The chemical problem on this ferroxidase from Nakaseomyces is how to grip a stretch of beta sheet. Its strands and neighbouring loops expose a tryptophan, prolines and backbone polar groups among charged side chains, so a binder has to cover nonpolar surface without stranding the polar groups around it.

Target sequence: MIRNILRRSAARVRIPVTSATCASRLVMSIRLATSTRYYSNGNEGGPAMTNGVQIPKEVLELPLQQYHQHSESFLEGLFDNLEELSENYPQHIPEVEYSHGVMSLTVAGVGTYVINKQPPNKQIWLSSPNSGPNRFDLYKGEWISLRNNETLLSVLDKELHDALPNDAEFKVESDQ

Starting binder: QNEEEEKEEEKEEFLKYLLLFVKLFLEEIEKRVKSGSMSPEGAAKMIKQLIDFVIDNLKEAANQ

Backbone model:
């Protein structure tokens, strides 16, 4: 019953309430489906914290001071790298900005990436116009998505190579 | 006293960065739809991803 409700495309499901529809029955499955939807982010790339067993201890125990040190160093190095790339390919990357923990990278034909600190979570968040939102934790010296083990650098490197000329020679990196 | 101030500052900082992320994400979607480089269907899909991302992060913050 409840899982069937989620398959229906009936727009009139705007009655969130009466629990019969949602409810009954629905109650448990909708909670599981809602939980599963949140956990499918965990299974498909949602917050790794819903997967406590998979969150490394060193990620959880990262001191805030070290987070700021590593994230600021990383973003400064990344900005320098992207700024150089913009100088070499100004028509493809017309603008790169970094200020107060927020970086924006404009890529012609793709859109604007935003990369920013999220200090309370000790993470760096990415808004990609191509791949959507993602978050990265500091693990073993890399900013890594615990969802799929891709690094922030590897995501940008792949997407920028897709956007720049096929013979472009560069690597997205953060040299500190 | 000190603990309450630190928790309040942490919540404010979390919300500050979360709302900024959402604002910039939505502005980019709007820009691409207006320019024609993103279909309304593509925008809906990206917005759903954003909503799921936000909800997950808000639930994690509430659990801490």
């Amino acid at each position: 019953m409840i899982r069937n409700i989620l398959r229906r495309s009936a727009a009139r499901v705007r009655i969130p309430v009466t629990s019969a529809t949602c409810a009954s029955r629905l109650v448990m499955s909708i909670r599981l489906a809602t939980s599963t939807r949140y956990y499918s982010n965990g299974n498909e790339g949602g917050p790794a914290m819903t997967n406590g067993v998979q969150i490394p201890k060193e990620v959880l125990e990262l001191p805030l001071q070290q987070y700021h040190q590593h994230s600021e160093s990383f973003l400064e190095g990344l900005f320098d790298n992207l700024e150089e790339l913009s100088e070499n390919y100004p028509q493809h990357i017309p603008e790169v900005e970094y200020s107060h923990g927020v970086m924006s990278l404009t890529v012609a034909g793709v859109g604007t990436y935003v990369i920013n600190k999220q200090p309370p979570n000790k993470q760096i968040w990415l808004s990609s116009p191509n791949s959507g939102p993602n978050r990265f934790d500091l693990y073993k010296g890399e900013w890594i998505s615990l969802r799929n083990n891709e690094t922030l650098l590897s995501v940008l490197d792949k997407e920028l190579h897709d956007a720049l000329p096929n013979d472009a020679e560069f690597k997205v990196e953060s040299d500190q | 006293q000190n603990e309450e101030e630190e928790k309040e500052e942490e919540k404010e900082e979390f919300l500050k960065y979360l709302l900024l992320f959402v604002k910039l994400f939505l502005e980019e979607i709007e820009k691409r739809v207006k320019s024609g480089s993103m279909s309304p269907e593509g925008a809906a899909k990206m917005i759903k991803q954003l909503i799921d991302f936000v909800i997950d992060n808000l639930k994690e913050a509430a659990n801490q």

The binder is a 64-residue minibinder with two helices. Its F14, Y17, L18 and F21, on helix 1, lie across the target's Q118 to P133 region, while its F53, on helix 2, meets target W125 and P133 to R135. All structures and binding effects here come from computer prediction, with no laboratory measurement behind them. Each mutant is compared with the parent sequence, meaning the best design up to that point.

## Mutant 1

Upon L18A+L24W, the complex is predicted to form far less readily. On helix 1, A18 still touches target W125 but offers less surface than leucine, while W24 spreads from target V114 onto V102 and N116. The binder shifts, and either the trimmed side chain or the bulky new ring could be responsible.

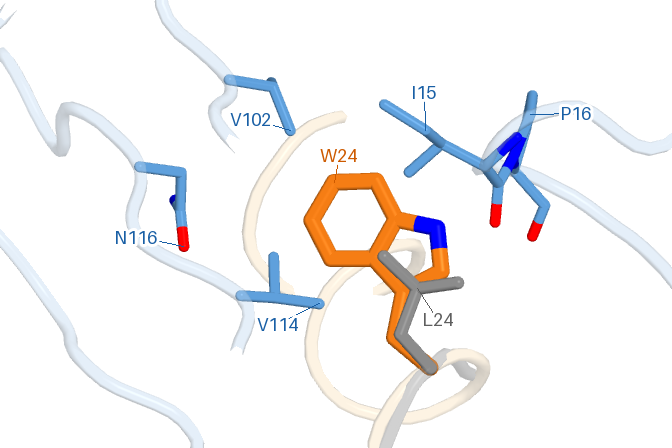
L24W near target V102, V114 and N116, with the old binder laid onto the new pose (old side chain gray, new one orange, target blue). Only one of the repeated predictions is pictured each time, with dashes for its possible hydrogen bonds; the text goes by what most predictions agree on, which may be fewer bonds.

## Mutant 2

L24K+Q49L+I55L makes predicted binding little different. Binder K24 gives up target V114 and only grazes V102. On helix 2, L49 rests against target P133 as the glutamine did, and position 55 has no steady contact either way. The V114 contact looks dispensable, and the parent stays.

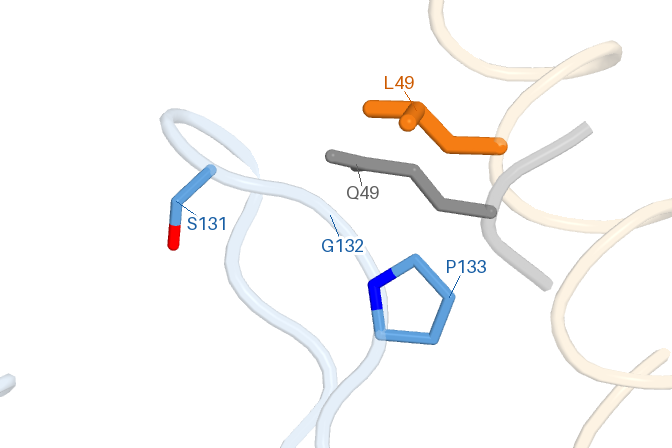
Q49L beside target S131, G132 and P133.

## Mutant 3

Modelled binding after E13M+E60D is about the same. Binder M13 lies against target P120 as the glutamate did, suggesting that this contact needs no charge. Binder D60, though shorter, keeps the salt bridge to target R135. Neither swap is kept.

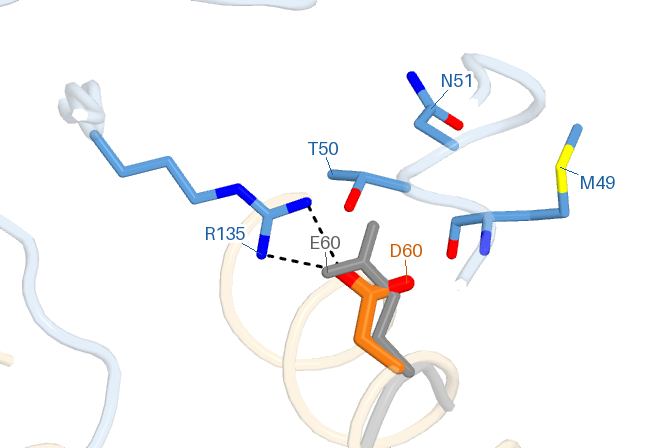
E60D near target T50 and R135, with the old binder laid onto the new pose.

## Mutant 4

Upon F14L+Y17E+M46Y, the modelled complex forms far less readily, and the binder cannot be placed reliably. In the parent, F14 covers target P120 and N121, Y17 covers Q118 and P119, and M46 meets P129 and G132. Aromatic rings stack well on proline, so removing two could be costly, though the rigid tyrosine at 46 may also fit poorly.

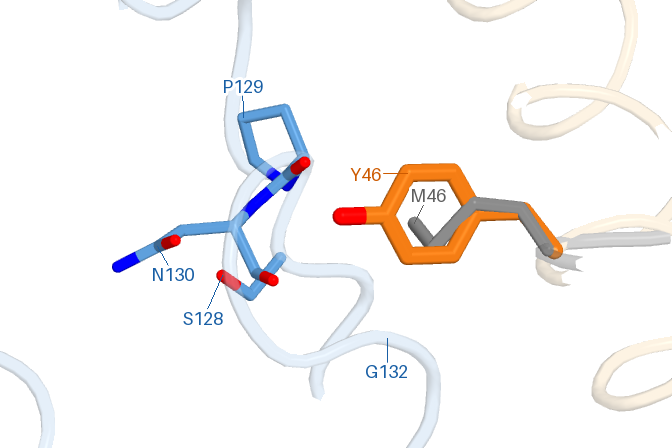
M46Y near target P129 and G132, with the mutant laid onto the parent's pose.

## Mutant 5

F21W+E60I makes predicted binding much weaker, leaving no trustworthy docked structure. The parent's F21 sits centrally against target W125, L126, S127 and P133, where an indole may be too large. Isoleucine at binder position 60 also cannot pair with target R135, and the two effects cannot be separated.

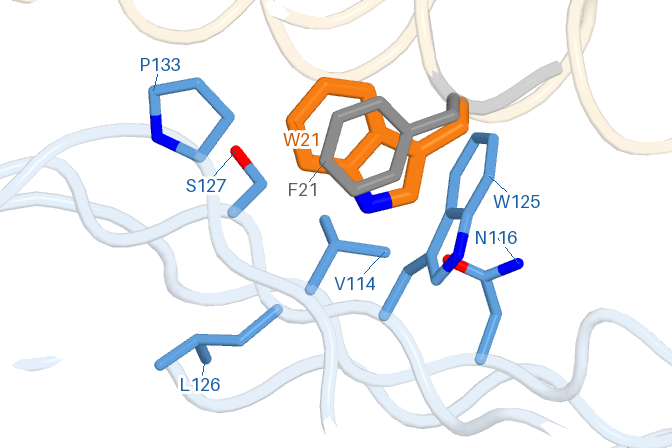
F21W among target W125, L126, S127 and P133, with the mutant laid onto the parent's pose.

## Mutant 6

Binding after E13K+F25M+F53Y is predicted to be much weaker. Binder K13 leaves target P120, and M25 keeps G132 and P133 but loses S127. Binder Y53 adds hydrogen bonds to target W125 and the N134 backbone. Those bonds evidently do not make up for the rest, perhaps because helix 1 loses contact with target T112, P119 and N121.

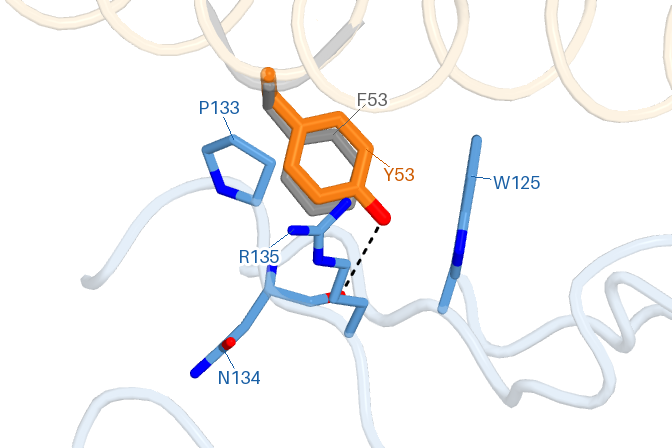
F53Y beside target W125, P133, N134 and R135, with the old binder laid onto the new pose.

## Mutant 7

Upon F25Y+V54S+N63S, the complex is predicted to form more readily. Binder Y25 touches target S127, G132 and P133 just as phenylalanine did, and helix 2 positions 54 and 63 have no steady target contact before or after. The pose shifts, but the contacts do not explain the gain. All three swaps enter the parent sequence.

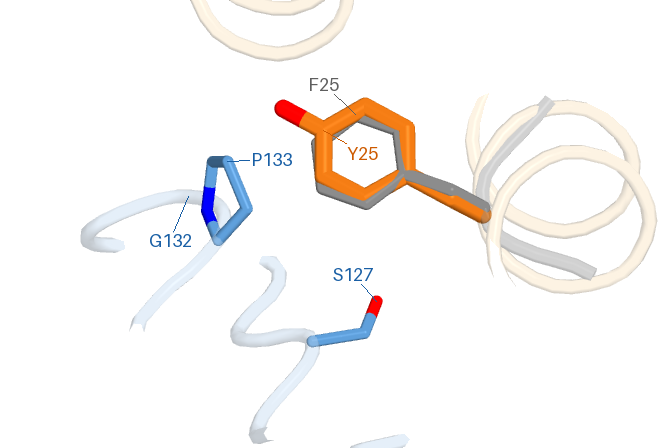
F25Y against target S127, G132 and P133, with the old binder laid onto the new pose.

## Mutant 8

E10V+E13Y+F53L makes computed binding much weaker. Binder position 10 loses its faint touch on target P120, while Y13 extends to P119 as well as P120. Binder L53 keeps target W125 and P133 but no longer reaches N134 or R135. The missing flat ring is a plausible cause, although it is not tested alone.

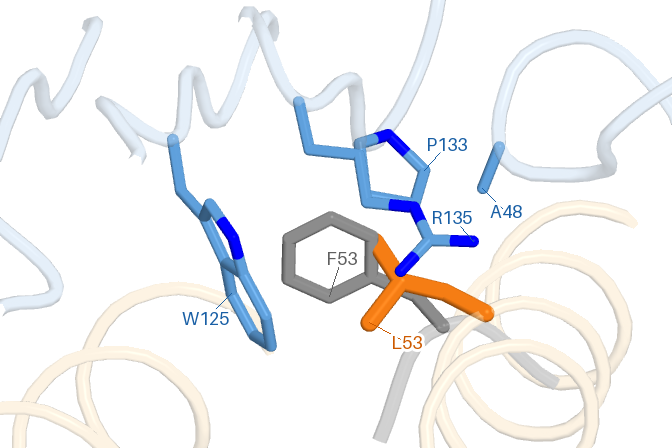
F53L near target W125, P133 and R135, with the old binder laid onto the new pose.

## Mutant 9

Predicted binding after N57S+K59E is stronger. On helix 2, S57 keeps asparagine's contact with target W125 and hydrogen bond to R135. Binder K59 merely leaned on target T34, whereas E59 forms a salt bridge with R25 and a hydrogen bond with S29, both on a target helix. Binder E60 also gains target T50 and I55.

An acid facing arginine is an appealing explanation, but the smaller serine may help the helix settle too. Both swaps join the parent sequence.

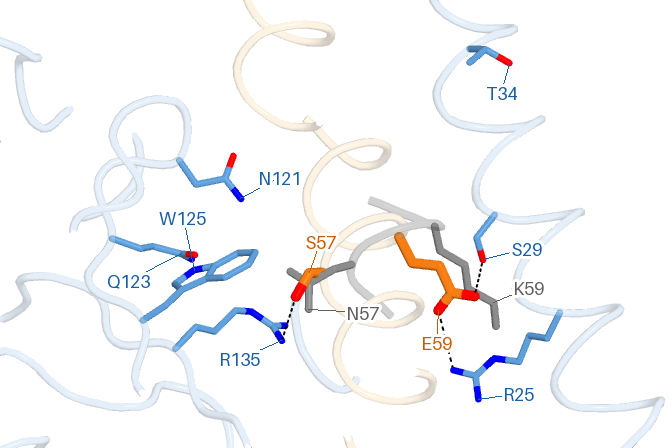
N57S+K59E with target R25, S29, T34, W125 and R135.

## Mutant 10

Upon V33L+S37I+A62K, the modelled complex forms about as readily. Binder position 33 stays off the target, I37 in the connecting loop picks up target G109, and K62 trades alanine's contact with target L32 for Y38. These peripheral contacts seem to add little, and the parent is unchanged.

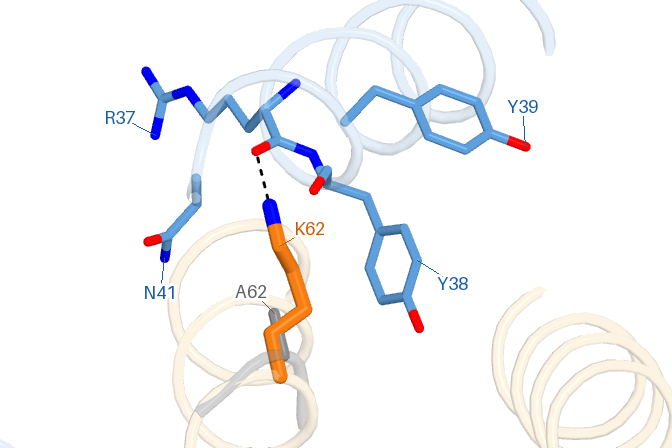
A62K near target Y38, with the old binder laid onto the new pose.

## Mutant 11

L18K+A61E+Q64L makes no real difference to predicted binding. Binder K18 still lies on target W125 and adds a hydrogen bond to N121, as does binder E61, where alanine hardly reached. The terminal L64 only brushes target A48, I55 and L60, loosening glutamine's contact with L60. Lysine's long carbon chain can apparently stand in for leucine, but nothing is carried forward.

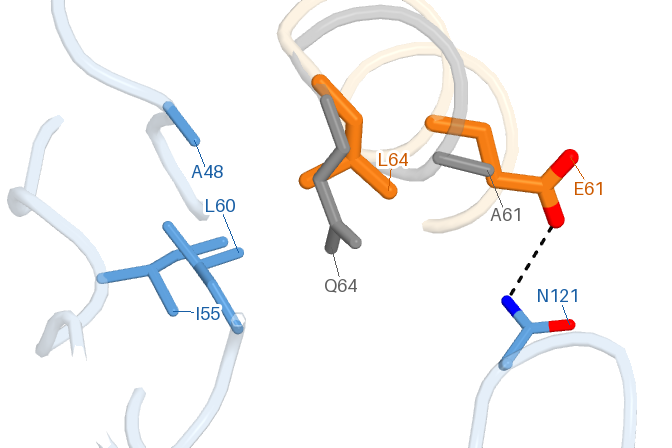
A61E+Q64L near target A48, I55, L60 and N121.

## Mutant 12

Computed binding after E28R+L50E is much weaker, and the binder's position becomes uncertain. The parent's E28, on helix 1, lies along target G111 and T112 and hydrogen-bonds to the T112 backbone, which arginine is unlikely to reproduce. Its L50, on helix 2, scarcely reaches target P133, so a charge there might instead disturb the binder's own core.

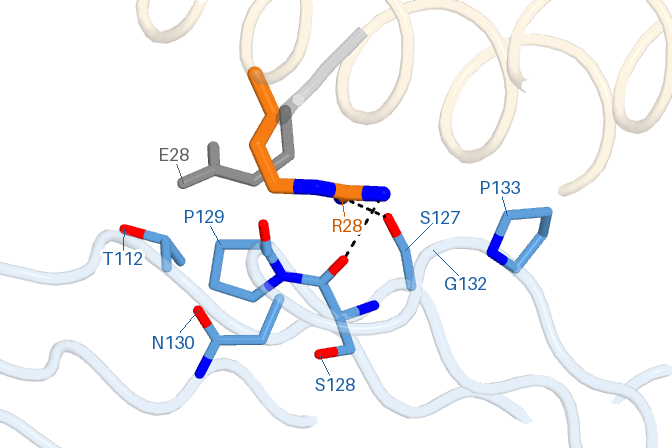
E28R near target T112, S127 and P129.

## Mutant 13

Upon K11R+D52E+E60Y, the complex is expected to form about as readily. Binder R11 moves from glancing contacts with target A33 and T36 to V27, and E52 loses a faint touch on C22.

Binder Y60 gives up the salt bridge to target R135 and hydrogen bonds to T50 and Q123. In exchange it contacts N121 and hydrogen-bonds to D137, whose charge sat uncomfortably near the glutamate. The trade may simply balance, and the parent stays.

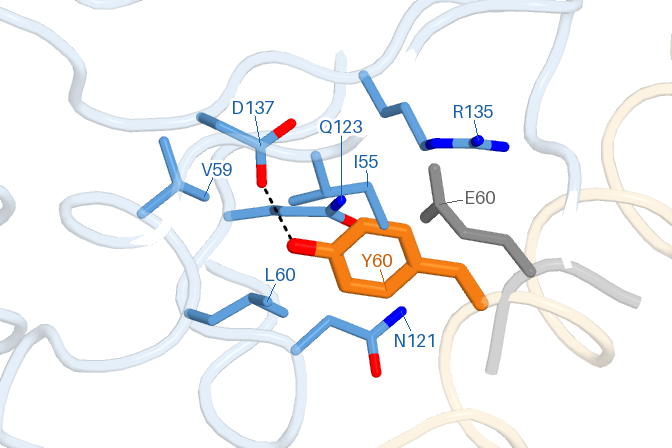
E60Y among target I55, N121, R135 and D137.

## Mutant 14

E4Y+R32E+L50F makes modelled binding much weaker. Binder position 4 remains away from the target, and F50 settles against target P133. On helix 1, E32 loses arginine's hydrogen bonds to the backbone of target V110 and P129, as expected of a carboxylate that cannot donate to carbonyls. Binder Y25 also leaves target G132 and P133, possibly displaced by F50.

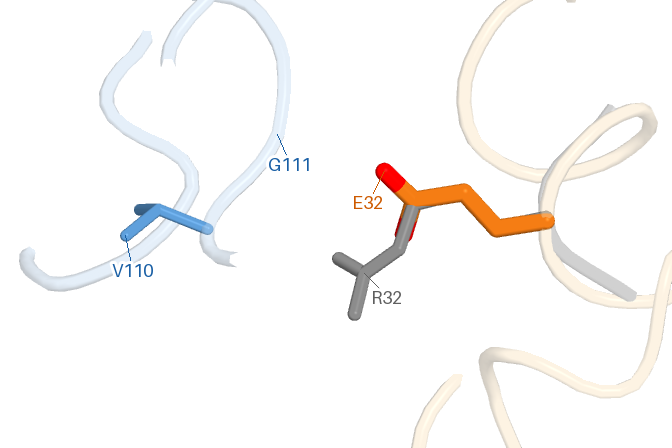
R32E near target V110 and G111, with the old binder laid onto the new pose.

## Mutant 15

Binding after E28K+F53W+A62Q is predicted to be much weaker. Binder K28 still touches target T112 but loses the backbone hydrogen bond, and binder R32 loses its backbone bonds too. Binder Q62 leaves target L32. Although W53 adds target P47, M49 and a bond to the P133 backbone, this apparently cannot offset the losses, and its bulk may contribute to them.

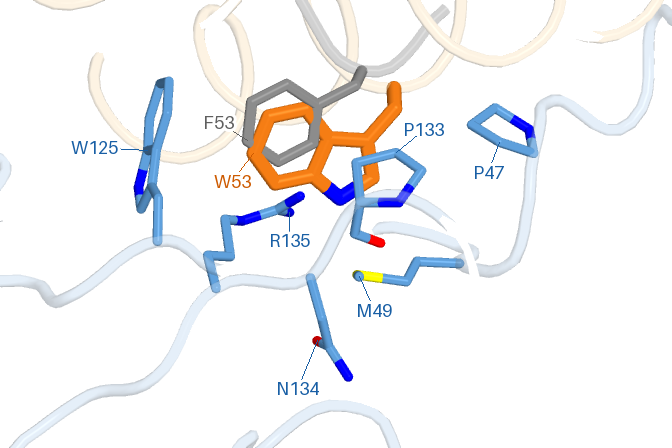
F53W among target P47, M49, W125, P133 and R135.

## Mutant 16

Upon K7R+F14Y+E60D, the computed complex forms far less readily. Binder R7 loses slight contacts with target N41 and G42, and Y14 keeps P120 and N121 but leaves W125. Binder D60 retains only the bridge to target R135, while binder S63 lets go of A48 and M49. E60D looked harmless in mutant 3, so either the longer acid matters more in this parent or another swap, perhaps F14Y, carries the cost.

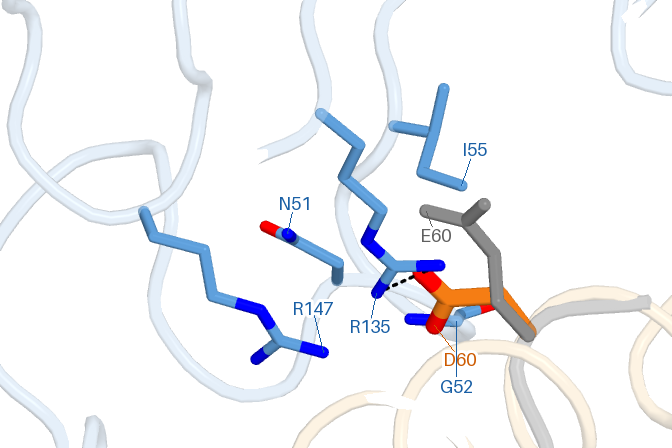
E60D near target I55, R135 and R147, with the old binder laid onto the new pose.

## Mutant 17

R32T+L50F+I55E makes predicted binding much weaker. Binder T32 is apparently too short to reach the backbone of target V110 and P129. Binder F50 now meets target L26 rather than P133, while E55 abandons isoleucine's contacts with target R25 and L26. Like mutant 14, this pairs the loss of R32 with L50F, so neither can be blamed alone.

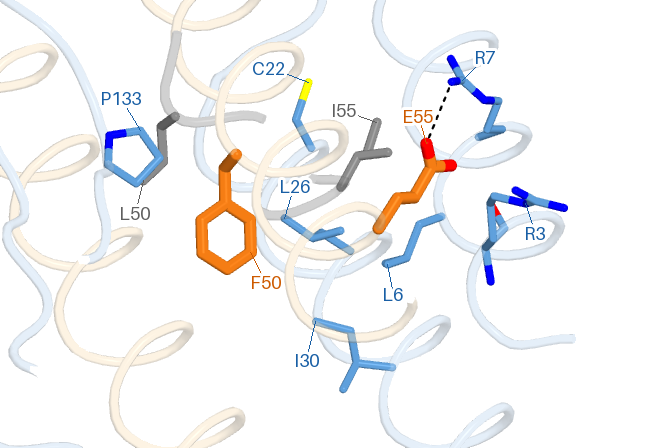
L50F+I55E near target C22, L26, I30 and P133.

## What the target wants

The best design overall is mutant 9, which carries F25Y+V54S+N57S+K59E+N63S. It is predicted to bind better than the start, with a confidently modelled interface.

Final binder: QNEEEEKEEEKEEFLKYLLLFVKLYLEEIEKRVKSGSMSPEGAAKMIKQLIDFSIDSLEEAASQ

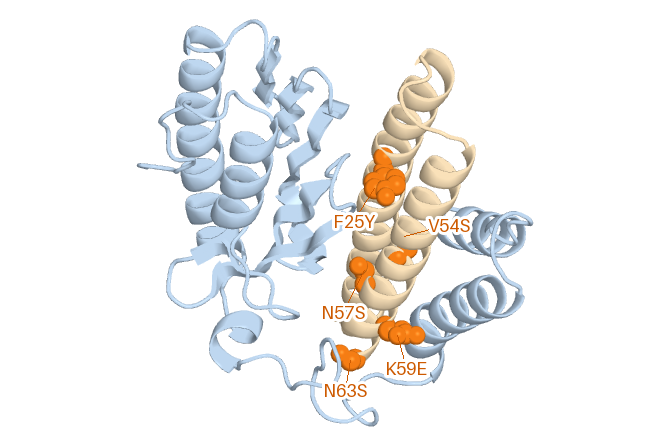
The final complex, with the target pale blue, the binder pale orange and side chains that differ from the start as orange spheres.

The predictions favor an aromatic centre: binder F14 and Y17 over target P119 and P120, with F21, Y25 and F53 around target W125 and P133. Phenylalanine looks safest at 14, 21 and 53, since every replacement comes in a much poorer mutant, though always alongside other swaps. At the end of helix 1, they favor binder E28 and R32 for hydrogen bonding to the target backbone at V110, T112 and P129.

Along helix 2, the favored design presents acids to target arginines: D56 to R25 and R147, E59 to R25, and E60 to R135, although tyrosine is tolerated at 60. Between them sit a small polar S57 and a nonpolar I55, the latter against target R25 and L26. Binder positions 13, 18, 24 and 49 allow some variation.

The models argue against resizing the central rings, reversing the charge at binder 28 or 32, and putting charge or bulk at binder 50. They also give little reward for extra peripheral contacts or new hydrogen bonds that come at the expense of these anchors.